# Side-chain changes in a minibinder against a Frankia Lrp/AsnC regulator

The target is an Lrp/AsnC family transcriptional regulator from Frankia.

Target sequence: MDDLDRALLRLLQENGRRTNRDLALATRVVPSTSLQRVRSLIERGIISGFRAELDLAAIGRPVQALVSVRVRPSSRAVMEDFRTWAAGLRETVSVFSMAGDADFLLHVAVPDVDGLYGLVVDRITERSEVSDVQTSLVFDHRRAPSLEPVHPAE

Starting minibinder sequence: GEEAKKEFKEQFKKNVRVLLEVEKAFKEFIKEQEEKGGGKDKEYPVEVTFNLTTPKGKKVTLMASPYHKN

In silico complex, binder last:
């Protein structure tokens, strides 16, 4: 990971639709160099993908929550089945597999209070492997504007 | 039965509405403090928790912590 890679990552995090020409100009390299470097970053998995970011309220899902779920028995098969099912829910923004008292943390977005009830009670708690559920309302979520790779010399 | 499910649903929804109102009130309070900023404001963590049990015996906890800390 050199300074050119870091600059390309910074520019692409600011605007993932920057053209290769713009990237080359901003980093003062020829276009074939920036193209090869971005391809390398993708191939190495450092850039995991490009996606549109959606505003949850604008798509009709303004109510957000973090749903902590304890699953029993804690066998690998039961855990994996729950994880796959939870990740497939329309309301699920992301799923975290956790160590500790809760096994999963689901970030969910729903249209209203009825939607939250249907998700948490009618679907999540109705699964036989779910023993406890804790739902924390999310009032604000902010994402870092740019992530810096760690410098290996330190 | 059916009556217990209906009562639980109403209680769940009532509690979620309270949490949403707490968040609104806290945001208004913070906004007023910023308009009249001058001295340092104390931020007190406020946590509101409801512990519920479904008619089938599953524990459901609802909570909010409407604090703002930098």
């Amino acid at each position: 990971m050199d300074d050119l890679d870091r600059a390309l990552l910074r520019l692409l995090q600011e605007n993932g639709r920057r053209t290769n020409r713009d990237l080359a100009l901003a980093t003062r390299v020829v276009p074939s160099t920036s193209l090869q470097r971005v391809r390398s970053l993708i191939e190495r998995g450092i850039i995991s993908g490009f996606r549109a970011e959606l505003d949850l309220a604008a798509i009709g899902r303004p109510v957000q929550a973090l749903v902590s779920v304890r699953v029993r028995p804690s066998s690998r098969a039961v855990m994996e089945d729950f994880r796959t099912w939870a990740a497939g829910l329309r309301e699920t923004v992301s799923v975290f597999s956790m160590a500790g008292d809760a096994d999963f943390l689901l970030h969910v977005a729903v249209p209203d209070v009825d939607g939250l009830y249907g998700l948490v009670v009618d679907r999540i708690t109705e699964r036989s492997e779910v023993s406890d559920v804790q739902t924390s309302l999310v009032f604000d979520h902010r994402r870092a504007p740019s992530l810096e790779p760690v410098h290996p010399a330190e | 039965g059916e009556e217990a499910k209906k009562e639980f649903k109403e209680q769940f929804k009532k509690n979620v509405r309270v949490l949403l109102e707490v968040e609104k009130a806290f945001k208004e309070f913070i906004k007023e403090q910023e308009e009249k900023g001058g001295g340092k404001d104390k931020e007190y963590p406020v946590e509101v928790t409801f512990n519920l049990t479904t008619p089938k015996g599953k524990k459901v906890t609802l909570m909010a912590s409407p604090y703002h800390k930098n």

All structures and binding outcomes here are computed predictions, not measurements.

## 1. Positions 16 and 56

The first candidate has leucine in place of Val16, in the binder's first helix, and histidine in place of Lys56, in a loop. Val16 rests against target Val113 and Leu116, while Lys56 forms a salt bridge with target Glu126.

The candidate underperforms in silico, so the starting design remains the baseline. Leu16 additionally reaches target Leu137, and His56 makes only a hydrogen bond to Glu126. Losing the charge pair may outweigh the added packing, although neither change is tested alone.

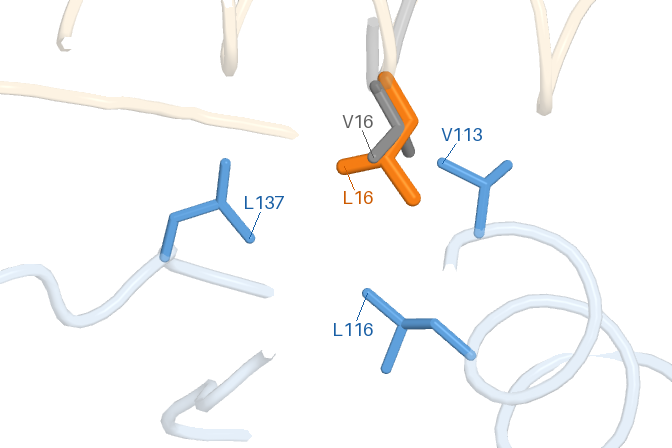
Leucine (orange) in place of binder Val16 (gray), with target Val113, Leu116 and Leu137 (blue). Dashes in these pictures mark polar contacts in a single prediction; the discussion ignores those that don't recur across predictions.

## 2. Positions 9, 13, 17 and 61

The binder's helix takes arginine in place of Lys9, tyrosine in place of Lys13 and threonine in place of Arg17, and its second strand takes alanine in place of Thr61. On the target, Lys9 touches Tyr117, Lys13 meets Val113 and pairs with Asp114, and Arg17 grazes Val113. Thr61 lies against Gln134 and shares backbone hydrogen bonds with Val133 and Thr135.

Predicted binding is weaker, and the changes are dropped. Arg9 takes over the Asp114 salt bridge and Ala61 keeps the strand contacts, but Thr17 has no lasting contact and binder Phe12 loses target Val120. The helix may be seated less well.

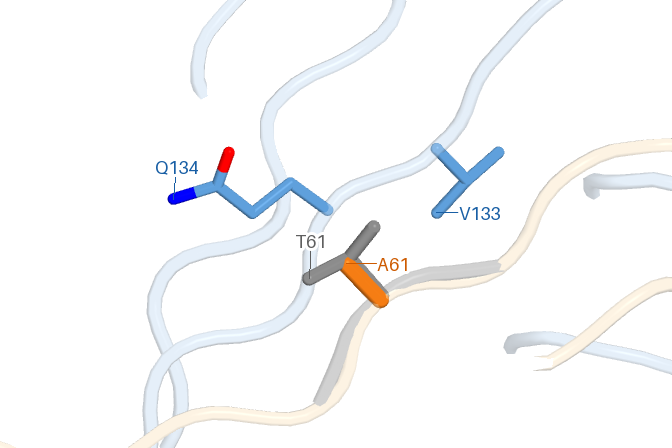
Alanine in place of binder Thr61, with target Val133 and Gln134.

## 3. Positions 17 and 66

This candidate carries asparagine in place of Arg17, which skims target Val113, and valine in place of Pro66, a second-strand residue lying against target Phe139.

It is predicted to bind about as well as the baseline, which stays. Both contacts persist, and binder Val16 gains target Leu137. Valine probably offers the aromatic ring much the same small nonpolar surface as proline.

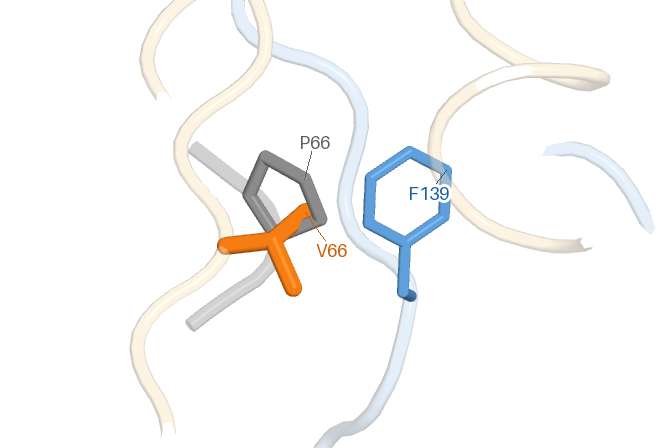
Valine in place of binder Pro66, with target Phe139.

## 4. Position 23

The only change is isoleucine in place of Glu23, a helix residue that touches target Phe139.

The candidate outperforms the baseline in silico and replaces it. Ile23 contacts both Leu137 and Phe139 of the target, and Phe139 gains binder Lys27 while losing binder Ala64. A branched hydrocarbon likely suits this nonpolar patch better than a carboxylate, which is costly to shield from water.

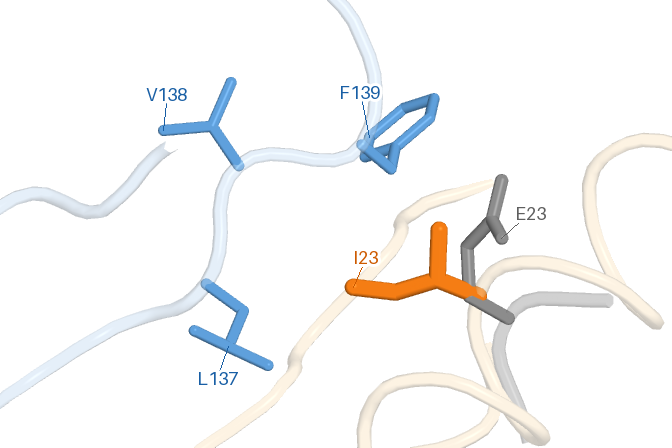
Isoleucine in place of binder Glu23, with target Leu137, Val138 and Phe139.

## 5. Positions 5 and 61

Here the binder has arginine in place of Lys5 and valine in place of Thr61. Lys5, early in the helix, only brushes target Tyr117 and Asp122, whereas Thr61 pairs with the target strand beside Gln134.

Predicted binding is essentially unchanged, and neither change is kept. Arg5 remains peripheral, and Val61 reproduces the contacts of threonine. The hydrogen bonds at position 61 come from the backbone, which may explain its tolerance of a similarly shaped side chain.

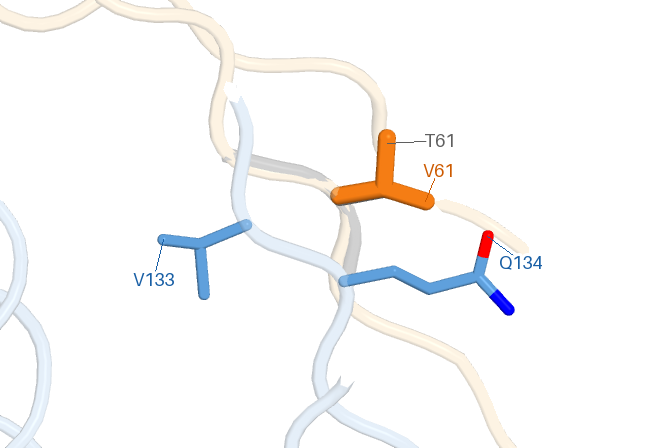
Valine in place of binder Thr61, with target Val133 and Gln134.

## 6. Position 58

The second strand receives glutamate in place of Lys58. This lysine donates hydrogen bonds to the backbone of target Thr125, Arg127 and Val130, and lies against Thr125 and Val130.

By the model, the candidate is less likely to bind, so lysine stays. Glu58 retains only the packing against Thr125. Backbone carbonyls at the end of a target helix and in the following loop appear to form a site for an ammonium group, which a carboxylate cannot satisfy.

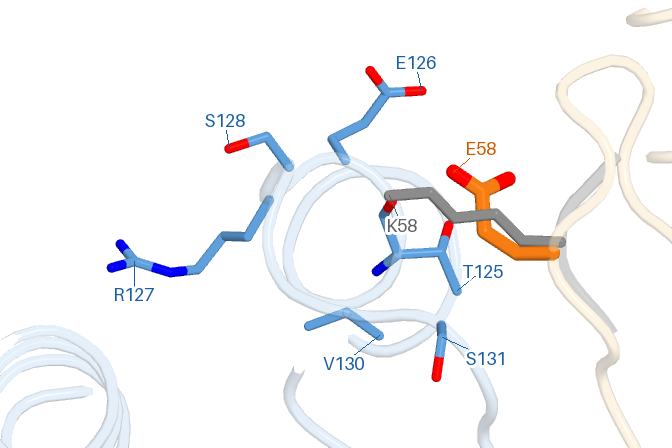
Glutamate in place of binder Lys58, with target residues including Thr125, Arg127 and Val130.

## 7. Position 23

The helix now has valine in place of Ile23, which spans target Leu137 and Phe139.

The two designs perform about equally in silico, and the baseline keeps isoleucine. Val23 no longer reaches Leu137 but still meets Phe139. This suggests that nonpolar character beside the ring matters more than the extra reach.

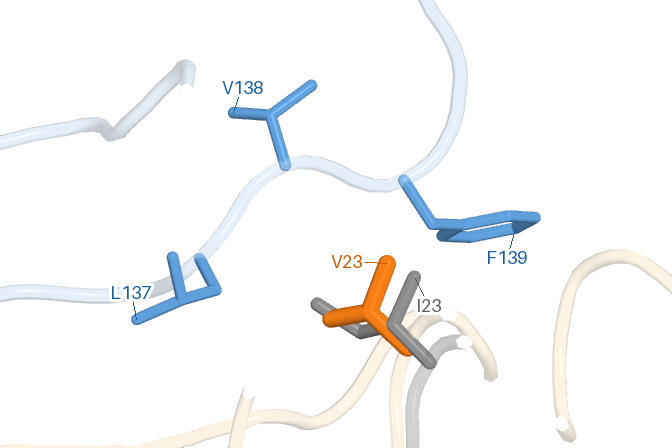
Valine in place of binder Ile23, with target Leu137, Val138 and Phe139.

## 8. Positions 12 and 63

This candidate combines methionine in place of Phe12 with alanine in place of Met63. Phe12 sits against Leu116, Tyr117, Val120 and Val121 of the target helix. Met63 covers target Gln134 and Ser136, while its backbone pairs with Thr135 and Leu137.

Predicted binding is far weaker, and both changes are discarded. The model cannot place the binder reliably, so no new contacts can be read. Removing a rigid ring from a hydrophobic patch is a plausible cause, but alanine also strips packing from the strand.

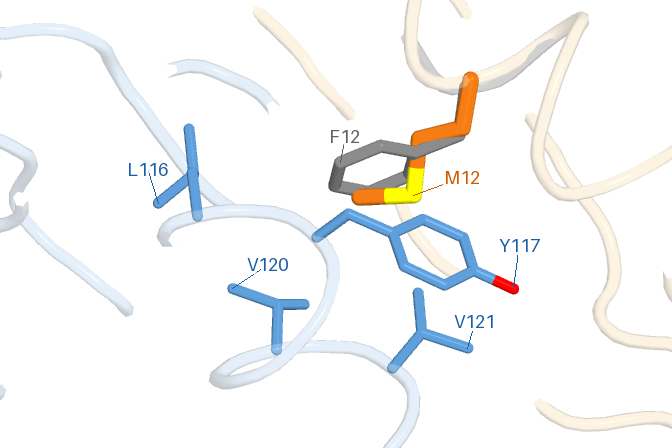
Methionine in place of binder Phe12, with target Leu116, Tyr117, Val120 and Val121.

## 9. Positions 58 and 63

Glutamate in place of Lys58 returns, together with lysine in place of Met63. In the baseline, Lys58 bonds to the target backbone around Arg127, and Met63 lies across target Gln134 and Ser136.

The candidate underperforms by a wide margin in silico and is set aside. Glu58 again lacks lysine's hydrogen bonds, Lys63 preserves methionine's contacts, and binder Leu20 loses target Leu137. The decline exceeds that with Glu58 alone, so Lys63 seems to add a penalty here, though its own contacts do not show why.

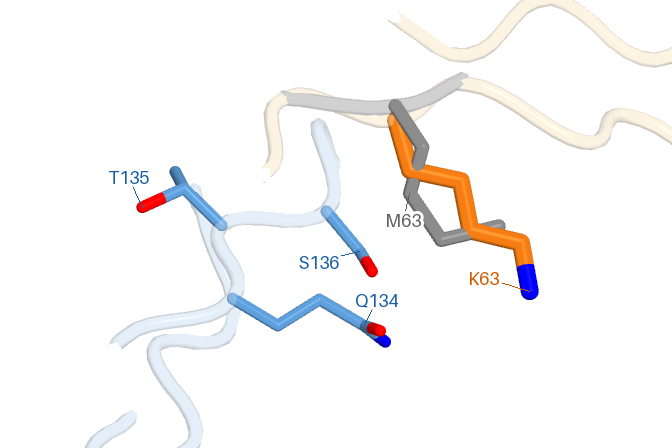
Lysine in place of binder Met63, with target Gln134, Thr135 and Ser136.

## 10. Positions 9 and 20

The helix carries asparagine in place of Lys9, which leans on target Tyr117, and aspartate in place of Leu20, which touches target Leu137.

This candidate is predicted to bind much worse, and the baseline stands. No dependable bound arrangement emerges. Aspartate would put a charge against a nonpolar surface, and both new residues are poorer helix formers, so either change could contribute.

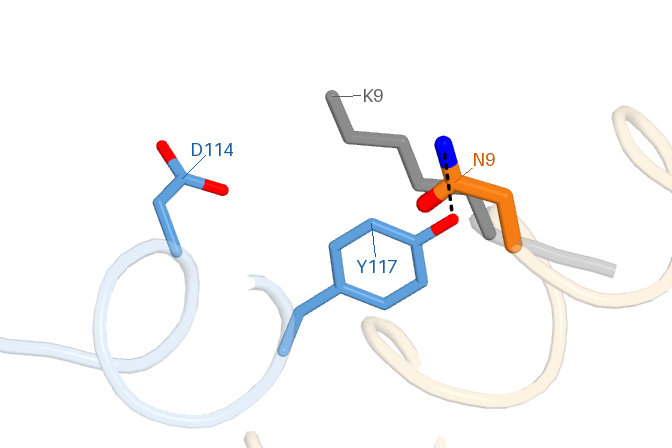
Asparagine in place of binder Lys9, with target Asp114 and Tyr117.

## 11. Positions 63 and 66

The second strand takes glutamine in place of Met63, which covers target Gln134 and Ser136, and methionine in place of Pro66, which contacts target Phe139.

Predicted binding is stronger, and both changes join Ile23 in the baseline. Gln63 keeps the backbone pairing and adds hydrogen bonds to Gln134 and Ser136, while Met66 stays against Phe139. An amide plausibly matches these polar neighbours better, and removing proline may also ease the strand's geometry. Their contributions cannot be separated.

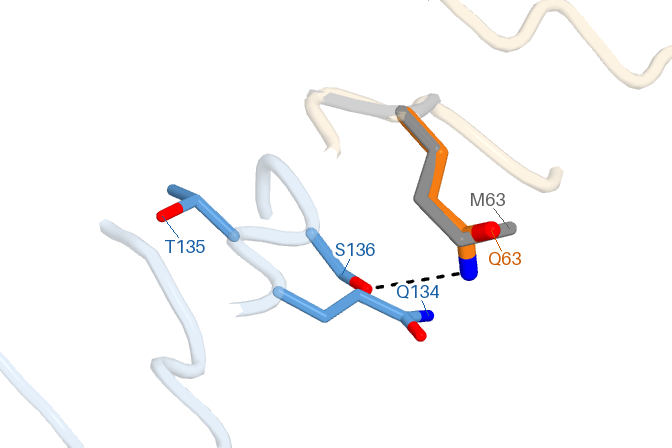
Glutamine in place of binder Met63, with target Gln134, Thr135 and Ser136.

## 12. Positions 5, 26, 27 and 58

The changes are leucine in place of Lys5, histidine in place of Phe26, arginine in place of Lys27 and threonine in place of Lys58. Lys5 grazes target Tyr117, and Lys58 bonds to the target backbone around Arg127. Helix residues Phe26 and Lys27 touch target Phe139, with Lys27 also bonding to its backbone.

The model rates the candidate less likely to bind, and it is not retained. Leu5 and Arg27 behave like their predecessors, but His26 has no stable contact and Thr58 only touches target Thr125. The lost aromatic packing, the lost hydrogen bonds or both probably account for the decline.

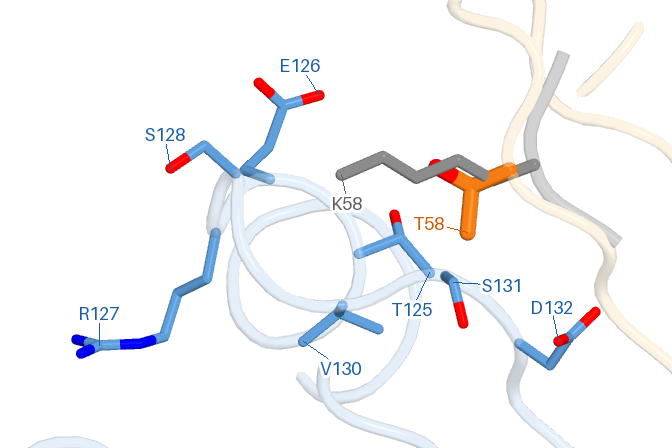
Threonine in place of binder Lys58, with target residues including Thr125, Arg127 and Val130.

## 13. Positions 14, 41, 67 and 68

The binder has serine in place of Lys14 in the helix, glycine in place of Asp41 in the first strand, and serine in place of Tyr67 and tyrosine in place of His68 in the second. Tyr67 brushes target Phe139, and the others make no consistent contact.

The candidate is predicted to bind better, and all four changes enter the baseline. None of the new residues steadily touches the target, although binder Ile30 now meets Phe139. A shift within the binder is possible, but the contacts do not establish a cause.

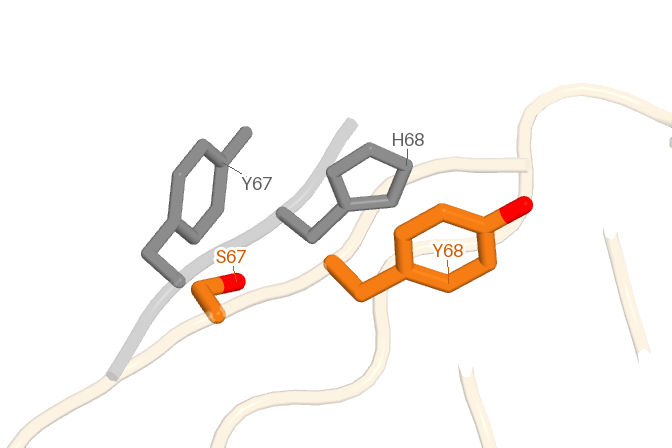
Serine in place of binder Tyr67 and tyrosine in place of His68, with no target residue near enough to draw.

## 14. Positions 9 and 58

This candidate has isoleucine in place of Lys9, which touches target Tyr117, and glycine in place of Lys58, which bonds to target Thr125, Arg127 and Val130.

Predicted binding is much weaker, and both lysines stay. Ile9 still meets Tyr117, which gains binder Lys13 but loses binder Phe8. Gly58 merely skims target Ser131. Glycine gives up the hydrogen bonds and may loosen the strand, while the altered helix packing could add to the loss.

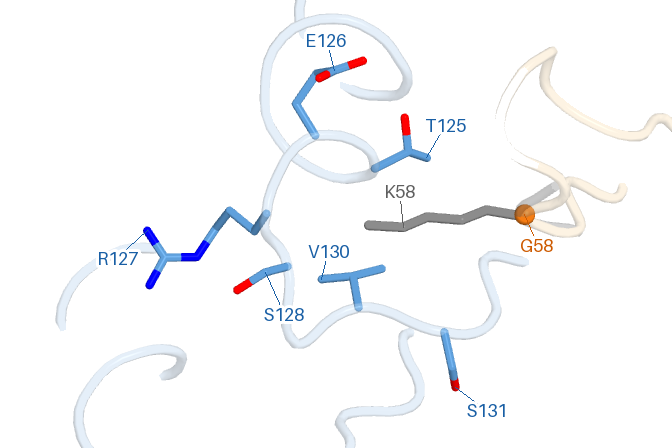
Glycine in place of binder Lys58, with target residues including Thr125, Arg127, Val130 and Ser131.

## 15. Position 19

The single change is lysine in place of Leu19, a helix residue resting on target Leu137.

By the model, binding becomes far less likely, so leucine is kept. The binder has no well-defined position on the target. Leu19 probably belongs to a hydrophobic cluster where a buried charge would disrupt the interface, the binder's fold or both.

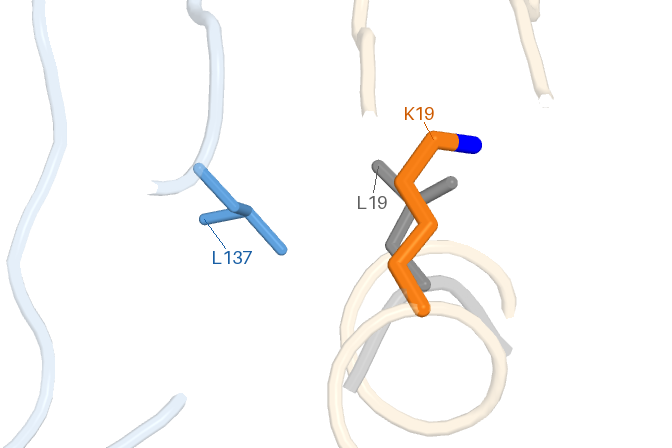
Lysine in place of binder Leu19, with target Leu137.

## 16. Position 66

The second strand carries tyrosine in place of Met66, which lies against target Phe139.

Predicted binding stays about level, and methionine remains. Tyr66 also contacts Phe139, as proline and valine do here, suggesting that the position accommodates varied shapes and gains little from a ring.

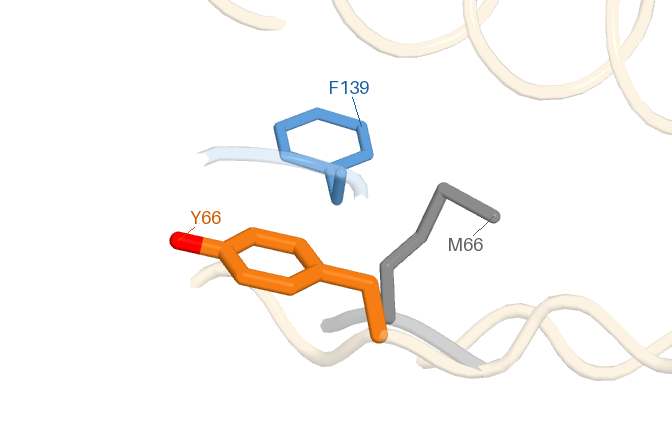
Tyrosine in place of binder Met66, with target Phe139.

## 17. Positions 13 and 66

The candidate pairs glutamate in place of Lys13 with arginine in place of Met66. Lys13 touches target Val113 and forms a salt bridge with Asp114, and Met66 contacts target Phe139.

It underperforms in silico, leaving the baseline unchanged. Glu13 brings a negative charge close to Asp114, which now pairs with binder Lys9. Arg66 still touches Phe139, but binder Ile30 no longer does. Charge repulsion and poorer nonpolar cover of the ring are both plausible causes.

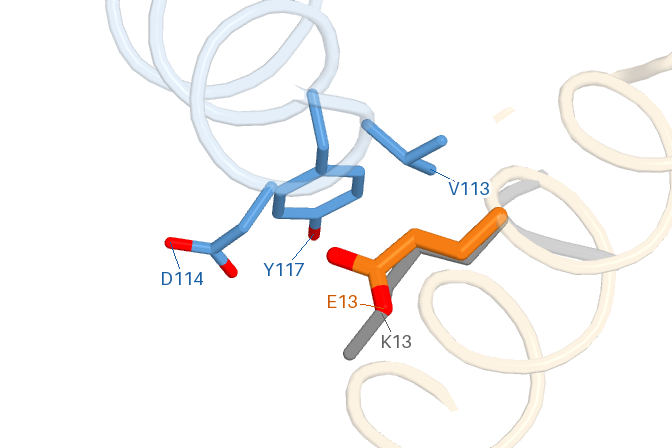
Glutamate in place of binder Lys13, with target Val113, Asp114 and Tyr117.

## 18. Position 62

The binder has lysine in place of Leu62, which contacts target Thr135 from within the paired strand.

The candidate is predicted to bind far worse and is rejected. The model finds no trustworthy complex. Because strand side chains alternate faces, Leu62 likely points away from the polar face used by binder Gln63 and into a hydrophobic interior that tolerates charge poorly.

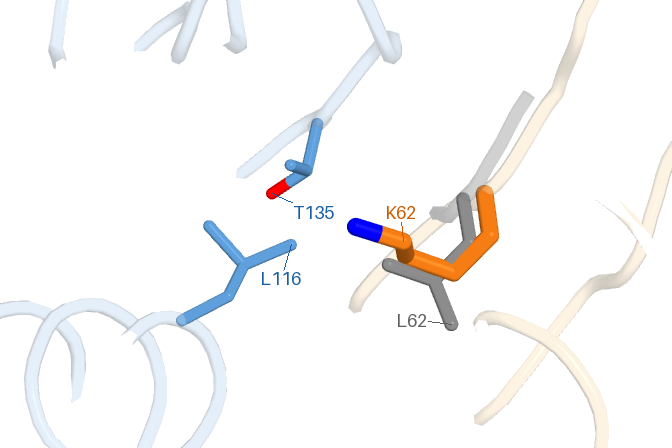
Lysine in place of binder Leu62, with target Leu116 and Thr135.

## Final design and what the predictions favor

The best design is candidate 13, which is predicted to bind far better than the start and gives a confidently modelled interface. It carries Ser14, Ile23, Gly41, Gln63, Met66, Ser67 and Tyr68.

Final sequence: GEEAKKEFKEQFKSNVRVLLEVIKAFKEFIKEQEEKGGGKGKEYPVEVTFNLTTPKGKKVTLQASMSYKN

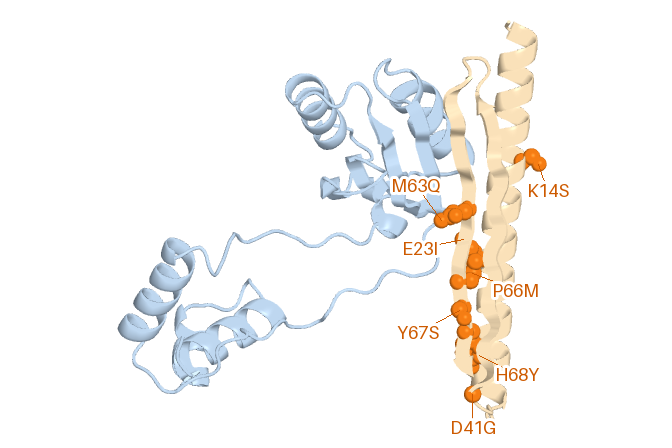
The final complex, with the target pale blue, the binder pale orange and side chains that differ from the start as orange spheres.

The predictions favor a binder that pairs a strand with the target's and lays a hydrophobic helix face alongside. The backbones of binder residues 59, 61 and 63 bond to target Val133, Thr135 and Leu137. On this strand, the favored pattern is lysine at 58 for the target's backbone carbonyls, threonine or valine at 61, leucine at 62, and glutamine at 63, whose benefit is seen only together with Met66.

On the helix, binder Phe8, Phe12 and Val16 cover the nonpolar surface from target Val113 to Val121, and binder Leu19 meets target Leu137. Position 23 does best with a nonpolar residue such as isoleucine or valine, which surrounds target Phe139 along with binder Phe26, Lys27, Ile30 and methionine or tyrosine at 66. Binder Lys13 and Lys56 complement target Asp114 and Glu126.

The model most clearly disfavors lysine at 19 or 62 and replacement of Lys58. Combined changes also argue, less directly, against acidic residues at 13 or 20, lysine at 63, and loss of the phenylalanines at 12 and 26.